Scientist: The starting design is a 70-residue minibinder against shikimate kinase.

Target sequence: METLAAAARNIVLIGMPGSGKSTIGALLARELAMPFIDTDLVLETREGRPLQQILDERGVTAFLALEESLLLSLNLAGHVVSTGGSAVYSPRAMGHLGKRGVVVFLDASLPVLRKRILNMGNRGIVLAPGRTLDDLYAERKPLYERYADLRISCDQDGPQKVLRKLLQELEIWSGPSKTA

Starting binder sequence: MHKKEFKEFYKKLISLLKRYGYDVDDLKIVESTFKGLGPVFMDKHNIPHTDENFEKFLKLFKKLYREYMQ

Computed backbone of the complex, before any changes:
């Protein structure tokens, strides 16, 4: 049953670049017959240029402000939302997204992230000069944990198994059901 | 009305989905993302967000998808 969709609640995916937010988000949206939005896609579409170019030209602070402004402008109901990895730097944006949704942390370990990021290319990863993926991971993981309603480990499972785990947890989270 | 601009939007969207790693050969995935991004096109072109307009562009989107993805 699609209890979350019927209540017009969003399912908001957070996590590091390479954690599977886009893959799992699209599969989840398909399974639940919900619209899917990738906030990095929306931002890039509105700006008319790649996010890495925005980051290179305007810097991290300006990029984060632009991302925050976009997220605050979204008035979504019943969507699966994939966020950029840096969304958690904005308490205002996270509060806004969480108001009508369940926040799900797709938790992938650092070794898994390194492998996946090598294959992803440059998709607007927010890194200050001289910072490493390890630095970013250590900085962001406490924020993902702080904002998440649910945490799904992604390390050793293919996308379909991760999807099944997520569907099970969403069922539990959405409230009690009567069982014999 | 707006067919030429929508065709260009379609091409950019498919290219963007590929770059982000989405499976563009799966119509259900592509359609789901269009449902989220179609309003961006409509806003850019000052097209009212009515059910009629959304369904019109969704139908055009599916037609272009079949034409280009065969």
């Amino acid at each position: 049953m699609e209890t979350l969709a019927a209540a017009a609640r969003n399912i908001v995916l957070i996590g590091m670049p390479g954690s599977g937010k886009s893959t799992i988000g699209a599969l989840l949206a398909r399974e639940l017959a919900m619209p899917f939005i990738d906030t990095d896609l929306v931002l890039e579409t509105r700006e008319g240029r790649p996010l890495q170019q925005i980051l290179d030209e305007r810097g991290v602070t300006a990029f984060l402000a632009l991302e925050e402004s976009l997220l605050l402008s979204l008035n979504l109901a019943g969507h699966v939302v994939s966020t950029g990895g840096s969304a958690v730097y904005s308490p205002r944006a996270m509060g806004h997204l969480g108001k009508r949704g369940v926040v799900v942390f797709l938790d992938a370990s650092l070794p898994v992230l390194r492998k996946r990021i090598l294959n992803m290319g440059n998709r607007g990863i927010v890194l200050a000069p001289g910072r490493t993926l390890d630095d970013l991971y250590a900085e962001r993981k406490p924020l993902y944990e702080r904002y998440a309603d649910l945490r799904i480990s992604c390390d050793q499972d293919g996308p379909q198994k991760v999807l099944r785990k997520l569907l099970q947890e969403l069922e539990i989270w959405s409230g009690p059901s009567k069982t014999a | 009305m707006h067919k030429k601009e929508f065709k260009e939007f379609y091409k950019k969207l498919i290219s963007l989905l590929k770059r982000y790693g989405y499976d563009v050969d799966d119509l259900k995935i592509v359609e789901s993302t269009f449902k989220g991004l179609g309003p961006v096109f409509m806003d850019k072109h000052n097209i009212p967000h009515t059910d009629e307009n959304f369904e019109k562009f969704l139908k055009l989107f599916k037609k272009l998808y079949r034409e280009y993805m065969q």

How does it sit?

Colleague: The binder's first helix brings Leu16, Arg19 and Tyr20 against the target's Asp40, Leu41 and Glu44. In the loop that follows, binder Tyr22 lies among the target's Ser22, Ala26, Phe36, Asp38 and Leu41, and binder Asp26 pairs with target Arg30. The second helix runs past the target's Ala26, Phe36, Val42 and Thr45. The structures and the effects of mutations are all computed predictions, with no lab measurement behind them.

Scientist: The first trial puts aspartate in place of binder Lys11, which has no steady target contact. What happens?

Colleague: It is predicted to be tolerated. Aspartate makes no lasting contact either, so the charge reversal probably goes unfelt at the interface. The starting design remains the parent sequence, the best so far, on which each trial builds.

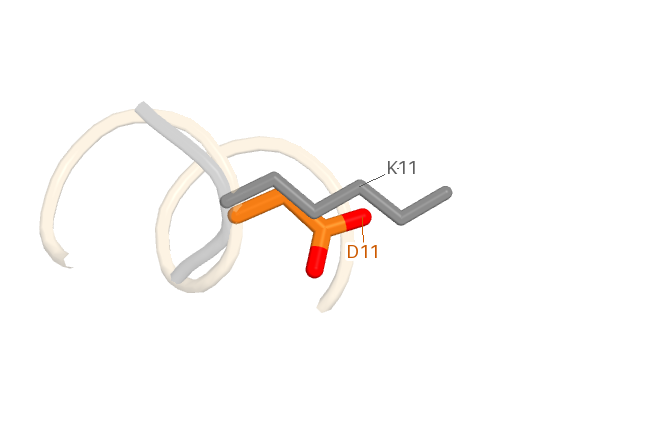
Aspartate in place of binder Lys11, with the old side chain gray and the new one orange; target residues, blue in these close-ups, are too distant to be drawn here. The close-ups each come from a single predicted structure, whose polar contacts are dashed; the text counts only contacts that most of the models share.

Scientist: And valine in place of binder Leu17, which only grazes target Leu41?

Colleague: That is a predicted loss. Valine still grazes Leu41, and binder Tyr20 gains packing against target Glu44, so the contacts don't explain it. Valine may support the first helix less well.

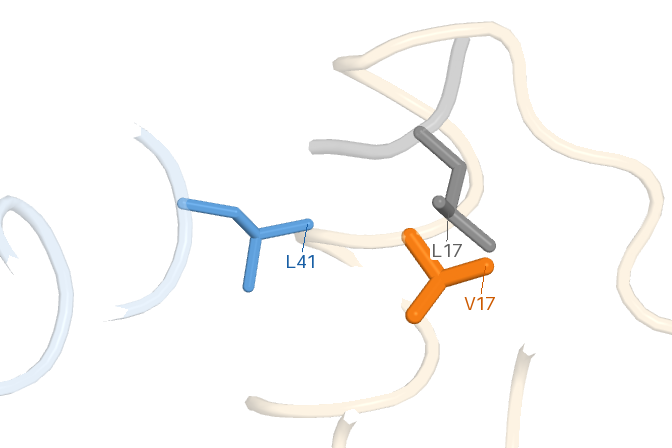
Valine in place of binder Leu17, with target Leu41.

Scientist: Binder Ile29 rests on target Ala26. What about asparagine in its place?

Colleague: Predicted affinity is lower. Asparagine just brushes target Arg30, while binder Tyr22 loses packing against the target's Asp38 and Leu41. A polar amide is probably a poor cover for alanine's methyl group.

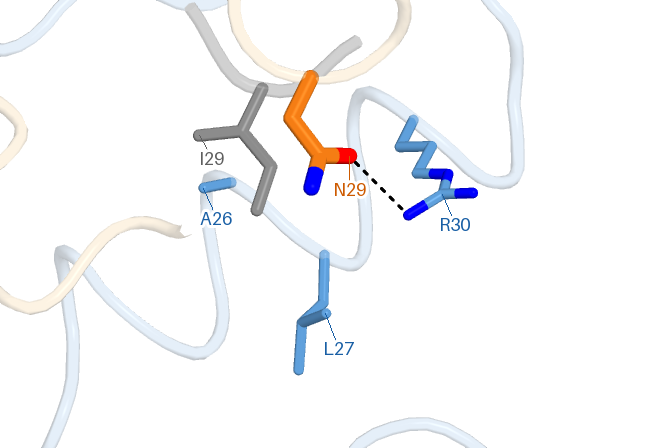
Asparagine in place of binder Ile29, with target Ala26, Leu27 and Arg30.

Scientist: Now take tyrosine in place of binder Leu16, glutamate in place of Tyr22 and methionine in place of Ile29. Leu16 touches target Leu41 and Glu44, Tyr22 fills its niche and hydrogen-bonds to target Asp38, and Ile29 covers target Ala26.

Colleague: Together they are predicted to be severely damaging, and the binder has no reliable placement. Trading a ring for a negative charge beside target Asp38 is a plausible cause, but the mutations can't be separated.

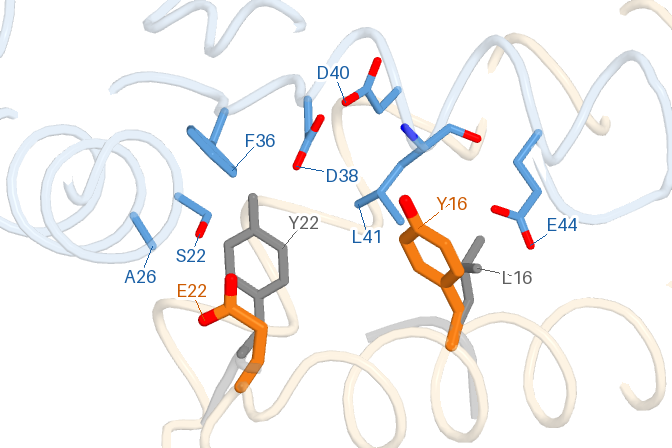
Glutamate in place of binder Tyr22 and tyrosine in place of Leu16, laid onto the earlier pose, with target residues including Phe36, Asp38, Leu41 and Glu44.

Scientist: What about just phenylalanine in place of binder Tyr22, removing the hydroxyl that bonds to target Asp38?

Colleague: Predicted affinity is about the same, and the parent sequence stays. The hydrogen bond goes, but the ring still lies against the target's Ser22, Ala26 and Phe36. That suggests the ring matters more than the hydroxyl.

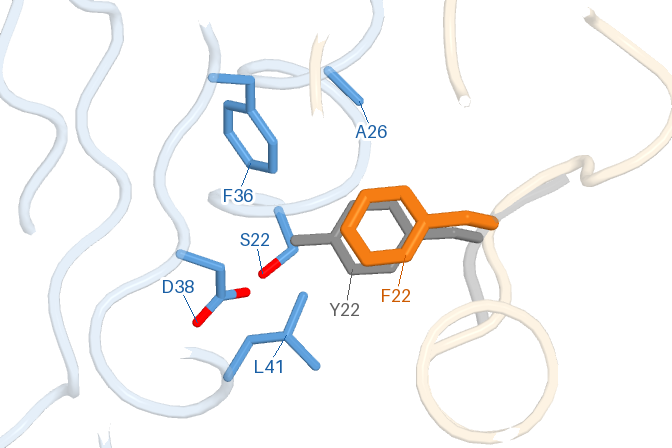
Phenylalanine in place of binder Tyr22, with target Ser22, Ala26, Phe36, Asp38 and Leu41.

Scientist: Suppose that phenylalanine comes with histidine in place of binder Tyr20 and glutamate in place of Asp26. Tyr20 touches target Asp40 and Leu41 and hydrogen-bonds to Glu44 and, through backbone, Arg123. Asp26 forms the salt bridge with target Arg30.

Colleague: This is a large predicted loss, leaving the binding position uncertain. Since phenylalanine alone is tolerated, suspicion falls on the histidine, the glutamate or the combination.

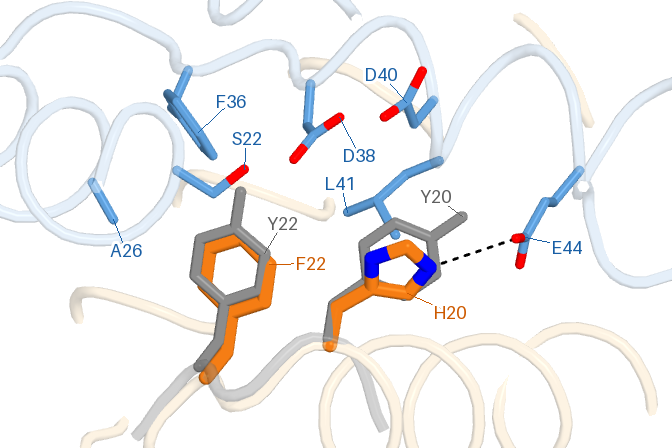
Phenylalanine in place of binder Tyr22 and histidine in place of Tyr20, with target residues including Phe36, Asp38, Asp40 and Glu44.

Scientist: Next come lysine in place of binder Tyr20, tyrosine in place of Ser32 and isoleucine in place of Thr33. Tyr20 has the contacts just described, Ser32 hydrogen-bonds to the backbone of target Phe36, and Thr33 scarcely reaches that residue.

Colleague: The set is computed to be neutral and isn't kept. Lys20 forms salt bridges with target Asp38 and Asp40, a natural match for that acidic patch. Tyr32 keeps the backbone-to-backbone bond and meets target Arg30, Ala33 and Met34, while Ile33 packs against Phe36. These gains may offset the hydrogen bonds given up.

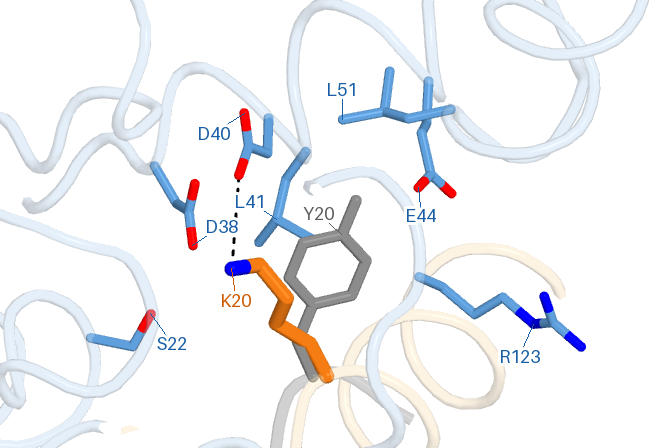
Lysine in place of binder Tyr20, with target residues including Asp38, Asp40, Leu41 and Glu44.

Scientist: How about tyrosine in place of binder Asp26, the partner of target Arg30?

Colleague: It is computed to be unfavorable. The ring leans on Arg30, but the salt bridge is gone. Packing apparently doesn't make up for the charge pairing.

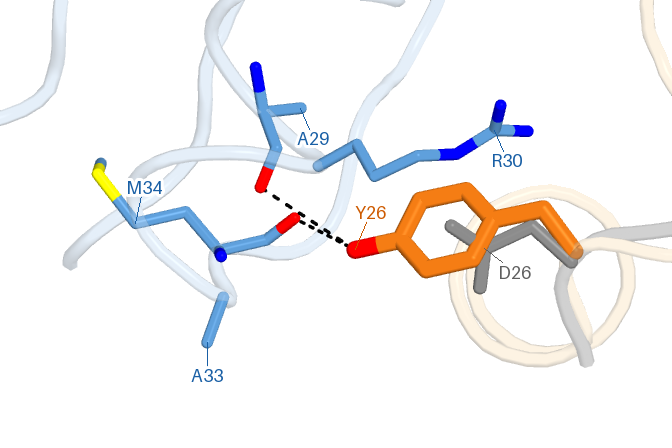
Tyrosine in place of binder Asp26, with the old binder laid onto the new pose beside target Ala29, Arg30, Ala33 and Met34.

Scientist: Consider glutamine in place of binder Ser32, methionine in place of Leu37 and lysine in place of Asp51. Ser32 bonds to target Phe36, Leu37 touches target Leu41 and Val42, and Asp51 has no steady target contact.

Colleague: That is a large predicted gain, and this becomes the parent sequence. Gln32 keeps the backbone bond and reaches target Ala29 and Ala33. Met37 touches the same pair as leucine, and Lys51 stays off the interface. Binder Asp26 and Val40 also gain packing, against target Arg30 and Val42 respectively. Glutamine's reach and methionine's flexibility may improve the fit, though no mutation can be credited alone.

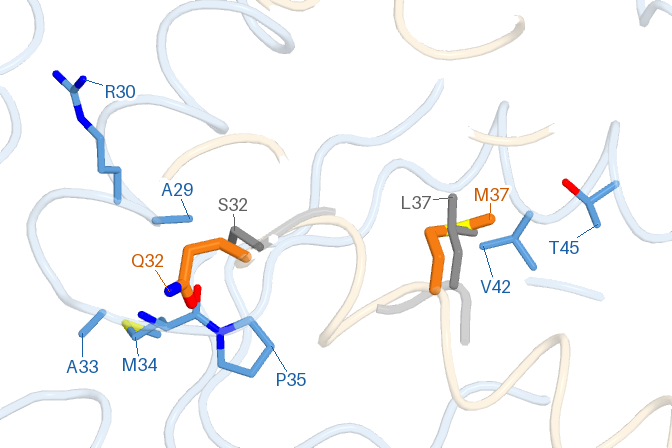
Glutamine in place of binder Ser32 and methionine in place of Leu37, with target residues including Ala29, Ala33, Val42 and Thr45.

Scientist: From there, what about lysine in place of binder Tyr20, methionine in place of Gln32 and lysine in place of Met69? Tyr20 meets target Asp40, Leu41 and Glu44, Gln32 meets the two alanines and Phe36, and Met69 has no lasting contact.

Colleague: They are predicted to be tolerated, without displacing the parent sequence. Lys20 again pairs with target Asp38 and Asp40. Met32 keeps glutamine's contacts and adds target Met34, which suggests the amide is dispensable.

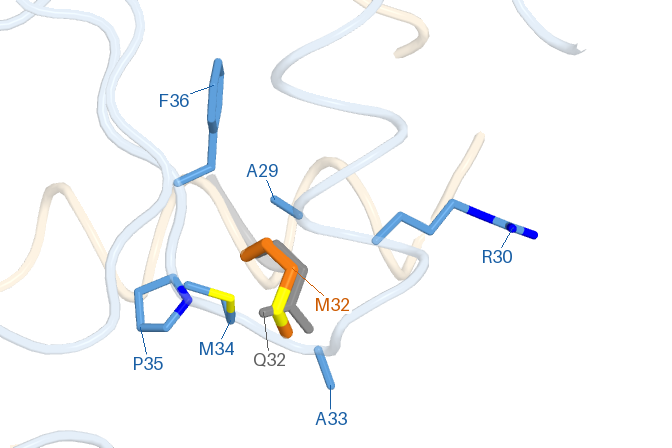
Methionine in place of binder Gln32, with target residues including Ala29, Ala33, Met34 and Phe36.

Scientist: And isoleucine alone in place of binder Gln32, by target Ala29, Ala33 and Phe36?

Colleague: Predicted affinity is much lower. Isoleucine keeps the backbone bond and touches Ala29 and Phe36, but misses Ala33. Branching right beside the backbone may fit poorly where the two chains come so close.

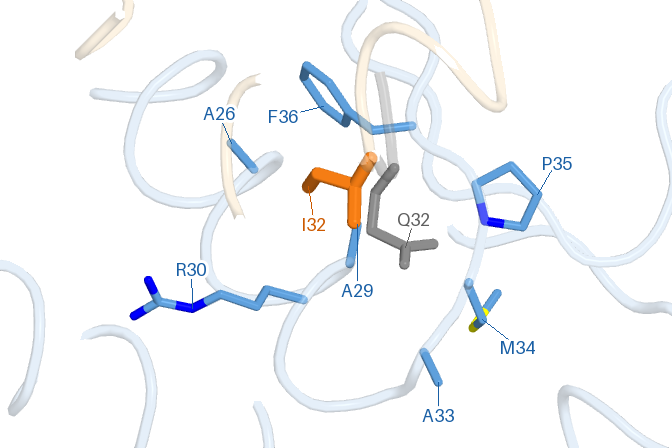
Isoleucine in place of binder Gln32, with target residues including Ala29, Ala33 and Phe36.

Scientist: Another trial has tyrosine in place of that same Gln32, phenylalanine in place of binder Tyr10 and phenylalanine in place of binder Met42. Neither Tyr10 nor Met42 steadily touches the target.

Colleague: The combination is predicted to be damaging. Tyr32 spreads over target Arg30, Ala33, Met34 and Pro35, while binder Ile29 loses target Arg30 and binder Met37 loses target Leu41. The ring may shift the helix, but it appeared in a tolerated set earlier, and the phenylalanines could act through the binder's fold.

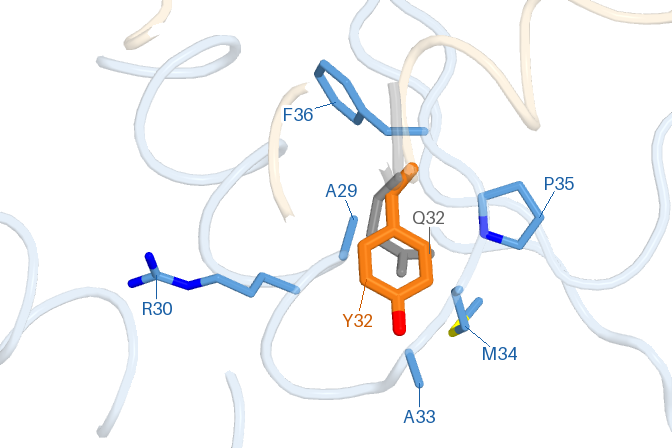
Tyrosine in place of binder Gln32, with target residues including Arg30, Ala33, Met34 and Pro35.

Scientist: What of asparagine in place of binder Arg19, valine in place of Ile29 and leucine in place of Met37? Arg19 forms a salt bridge with target Glu44, Ile29 touches target Ala26 and Arg30, and Met37 touches target Leu41 and Val42.

Colleague: That is computed to be strongly unfavorable. Asn19 loses the salt bridge, Val29 only skims its neighbors, and Leu37 keeps methionine's partners. Lost charge and reach may both count, and undoing the earlier methionine mutation could too.

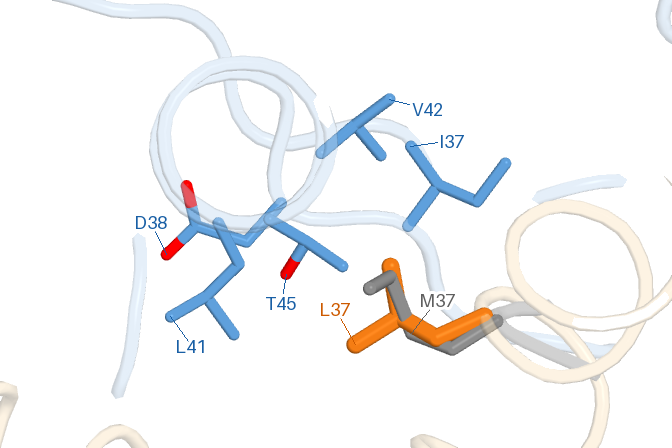
Leucine in place of binder Met37, with target residues including Leu41, Val42 and Thr45.

Scientist: Then there is isoleucine in place of binder Leu16, glutamine in place of Arg19 and isoleucine in place of Val40. Leu16 and Arg19 both meet target Glu44, and Val40 touches target Val42 and Thr45.

Colleague: The predicted loss is large. Ile16 touches target Leu41 instead, Gln19 makes no salt bridge, and Ile40 loses Thr45. Both sets that remove Arg19 fare badly, which implicates its charge without isolating it.

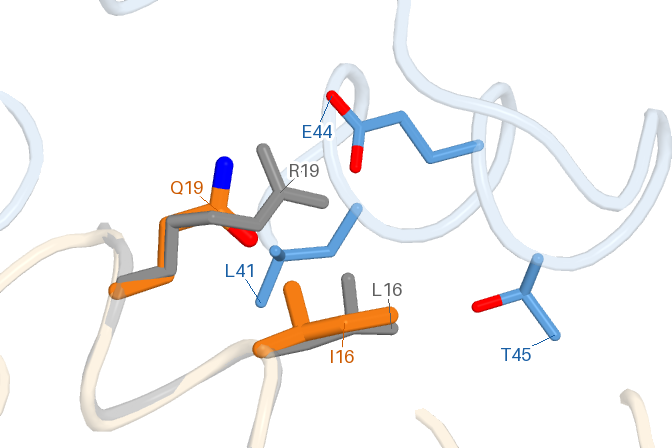
Isoleucine in place of binder Leu16 and glutamine in place of Arg19, with target Leu41, Glu44 and Thr45.

Scientist: Binder Asp26 both pairs with and packs against target Arg30. What does serine do in its place?

Colleague: It lowers predicted affinity. Serine hardly reaches Arg30, and binder Ile29 loses that residue too. A small neutral hydroxyl seems a poor substitute for the carboxylate.

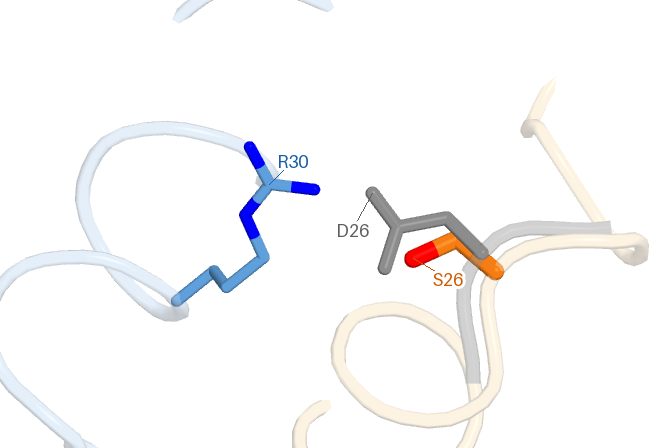
Serine in place of binder Asp26, with target Arg30.

Scientist: How about glutamate in place of binder Tyr22, glycine in place of Lys28 and tryptophan in place of Met37? Tyr22 sits by target Phe36 and Asp38, Lys28 touches target Arg30, and Met37 touches target Leu41 and Val42.

Colleague: They are predicted to be highly damaging, with no dependable pose. Glutamate could repel Asp38, glycine could loosen the helix, and tryptophan could crowd the interface. Any of these might be responsible.

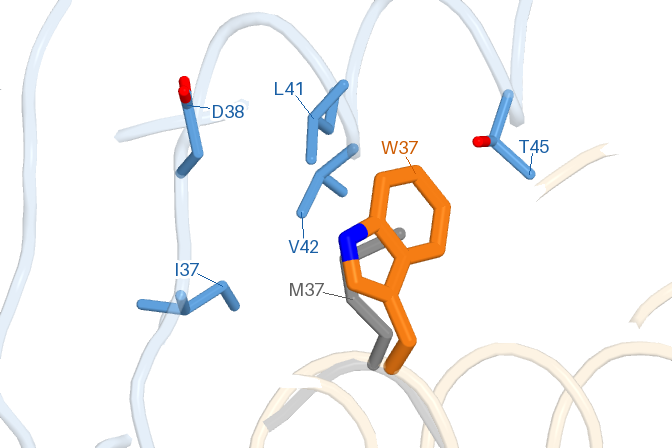
Tryptophan in place of binder Met37, laid onto the earlier pose, with target residues including Leu41, Val42 and Thr45.

Scientist: And alanine in place of binder Asp26, again facing target Arg30?

Colleague: Predicted affinity falls sharply. Alanine has no steady target contact, the binder shifts, and even binder Arg19's salt bridge with target Glu44 breaks. The aspartate seems to help hold the whole binder in register.

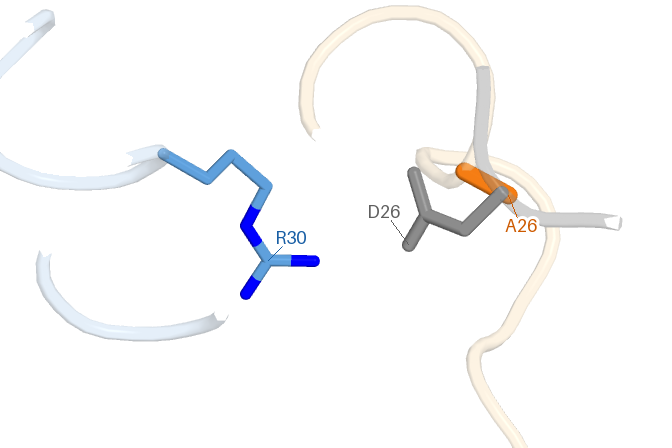
Alanine in place of binder Asp26, with target Arg30.

Scientist: Binder Thr33 now packs against target Phe36. What about isoleucine in its place?

Colleague: It is predicted to be advantageous and is carried forward. Isoleucine touches the same residue, probably offering the ring a better nonpolar surface. It previously came in a neutral set on a different parent sequence, so its effect may depend on its neighbors.

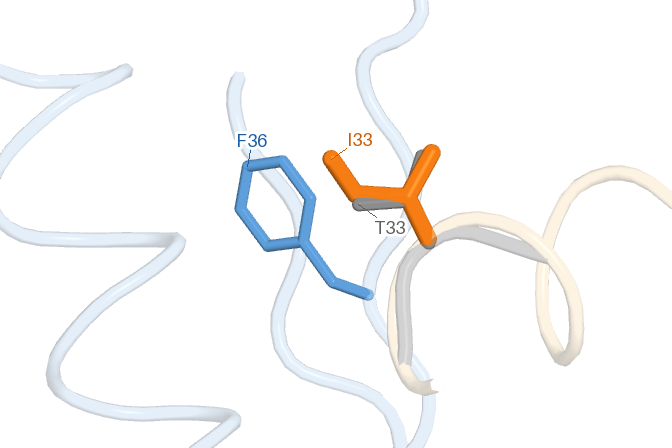
Isoleucine in place of binder Thr33, with target Phe36.

Scientist: Which design comes out best overall?

Colleague: The one adding Gln32, Ile33, Met37 and Lys51 to the start. It is a large predicted gain, with a confidently modelled interface.

Its sequence is: MHKKEFKEFYKKLISLLKRYGYDVDDLKIVEQIFKGMGPVFMDKHNIPHTKENFEKFLKLFKKLYREYMQ

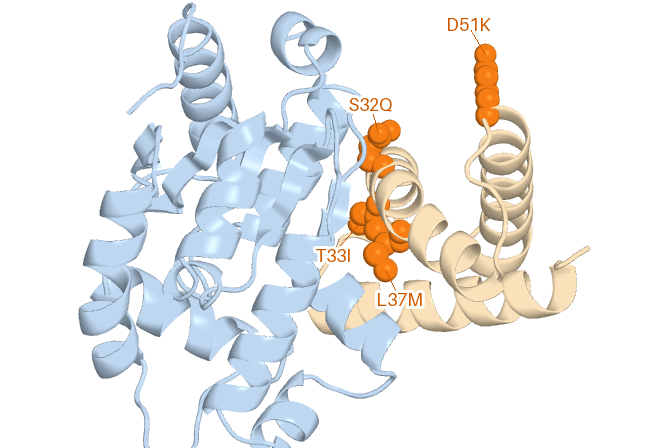
The final complex, with the target pale blue, the binder pale orange and the side chains that differ from the start as orange spheres.

Scientist: So what does this target want from a binder?

Colleague: The predictions favor nonpolar packing secured by charge pairs. Binder position 26 wants aspartate for target Arg30 and, less certainly, position 19 wants arginine for target Glu44. Position 22 suits an aromatic ring beside target Phe36, while position 20 takes tyrosine or, in the combinations tried, lysine toward the acidic patch.

Along the binder's second helix, they favor isoleucine at 29 against target Ala26 and at 33 against target Phe36. Position 32 seems to suit a long, flexible side chain such as glutamine, with its backbone bonded to Phe36. The best design also has methionine at 37 and valine at 40 by target Val42, and leucine at 16 by target Leu41.

In the binder, the predictions argue against neutral residues at 26, asparagine at 29, isoleucine at 32 and valine at 17. Glutamate at 22 and removal of Arg19 also look best avoided, though both appear only alongside other mutations.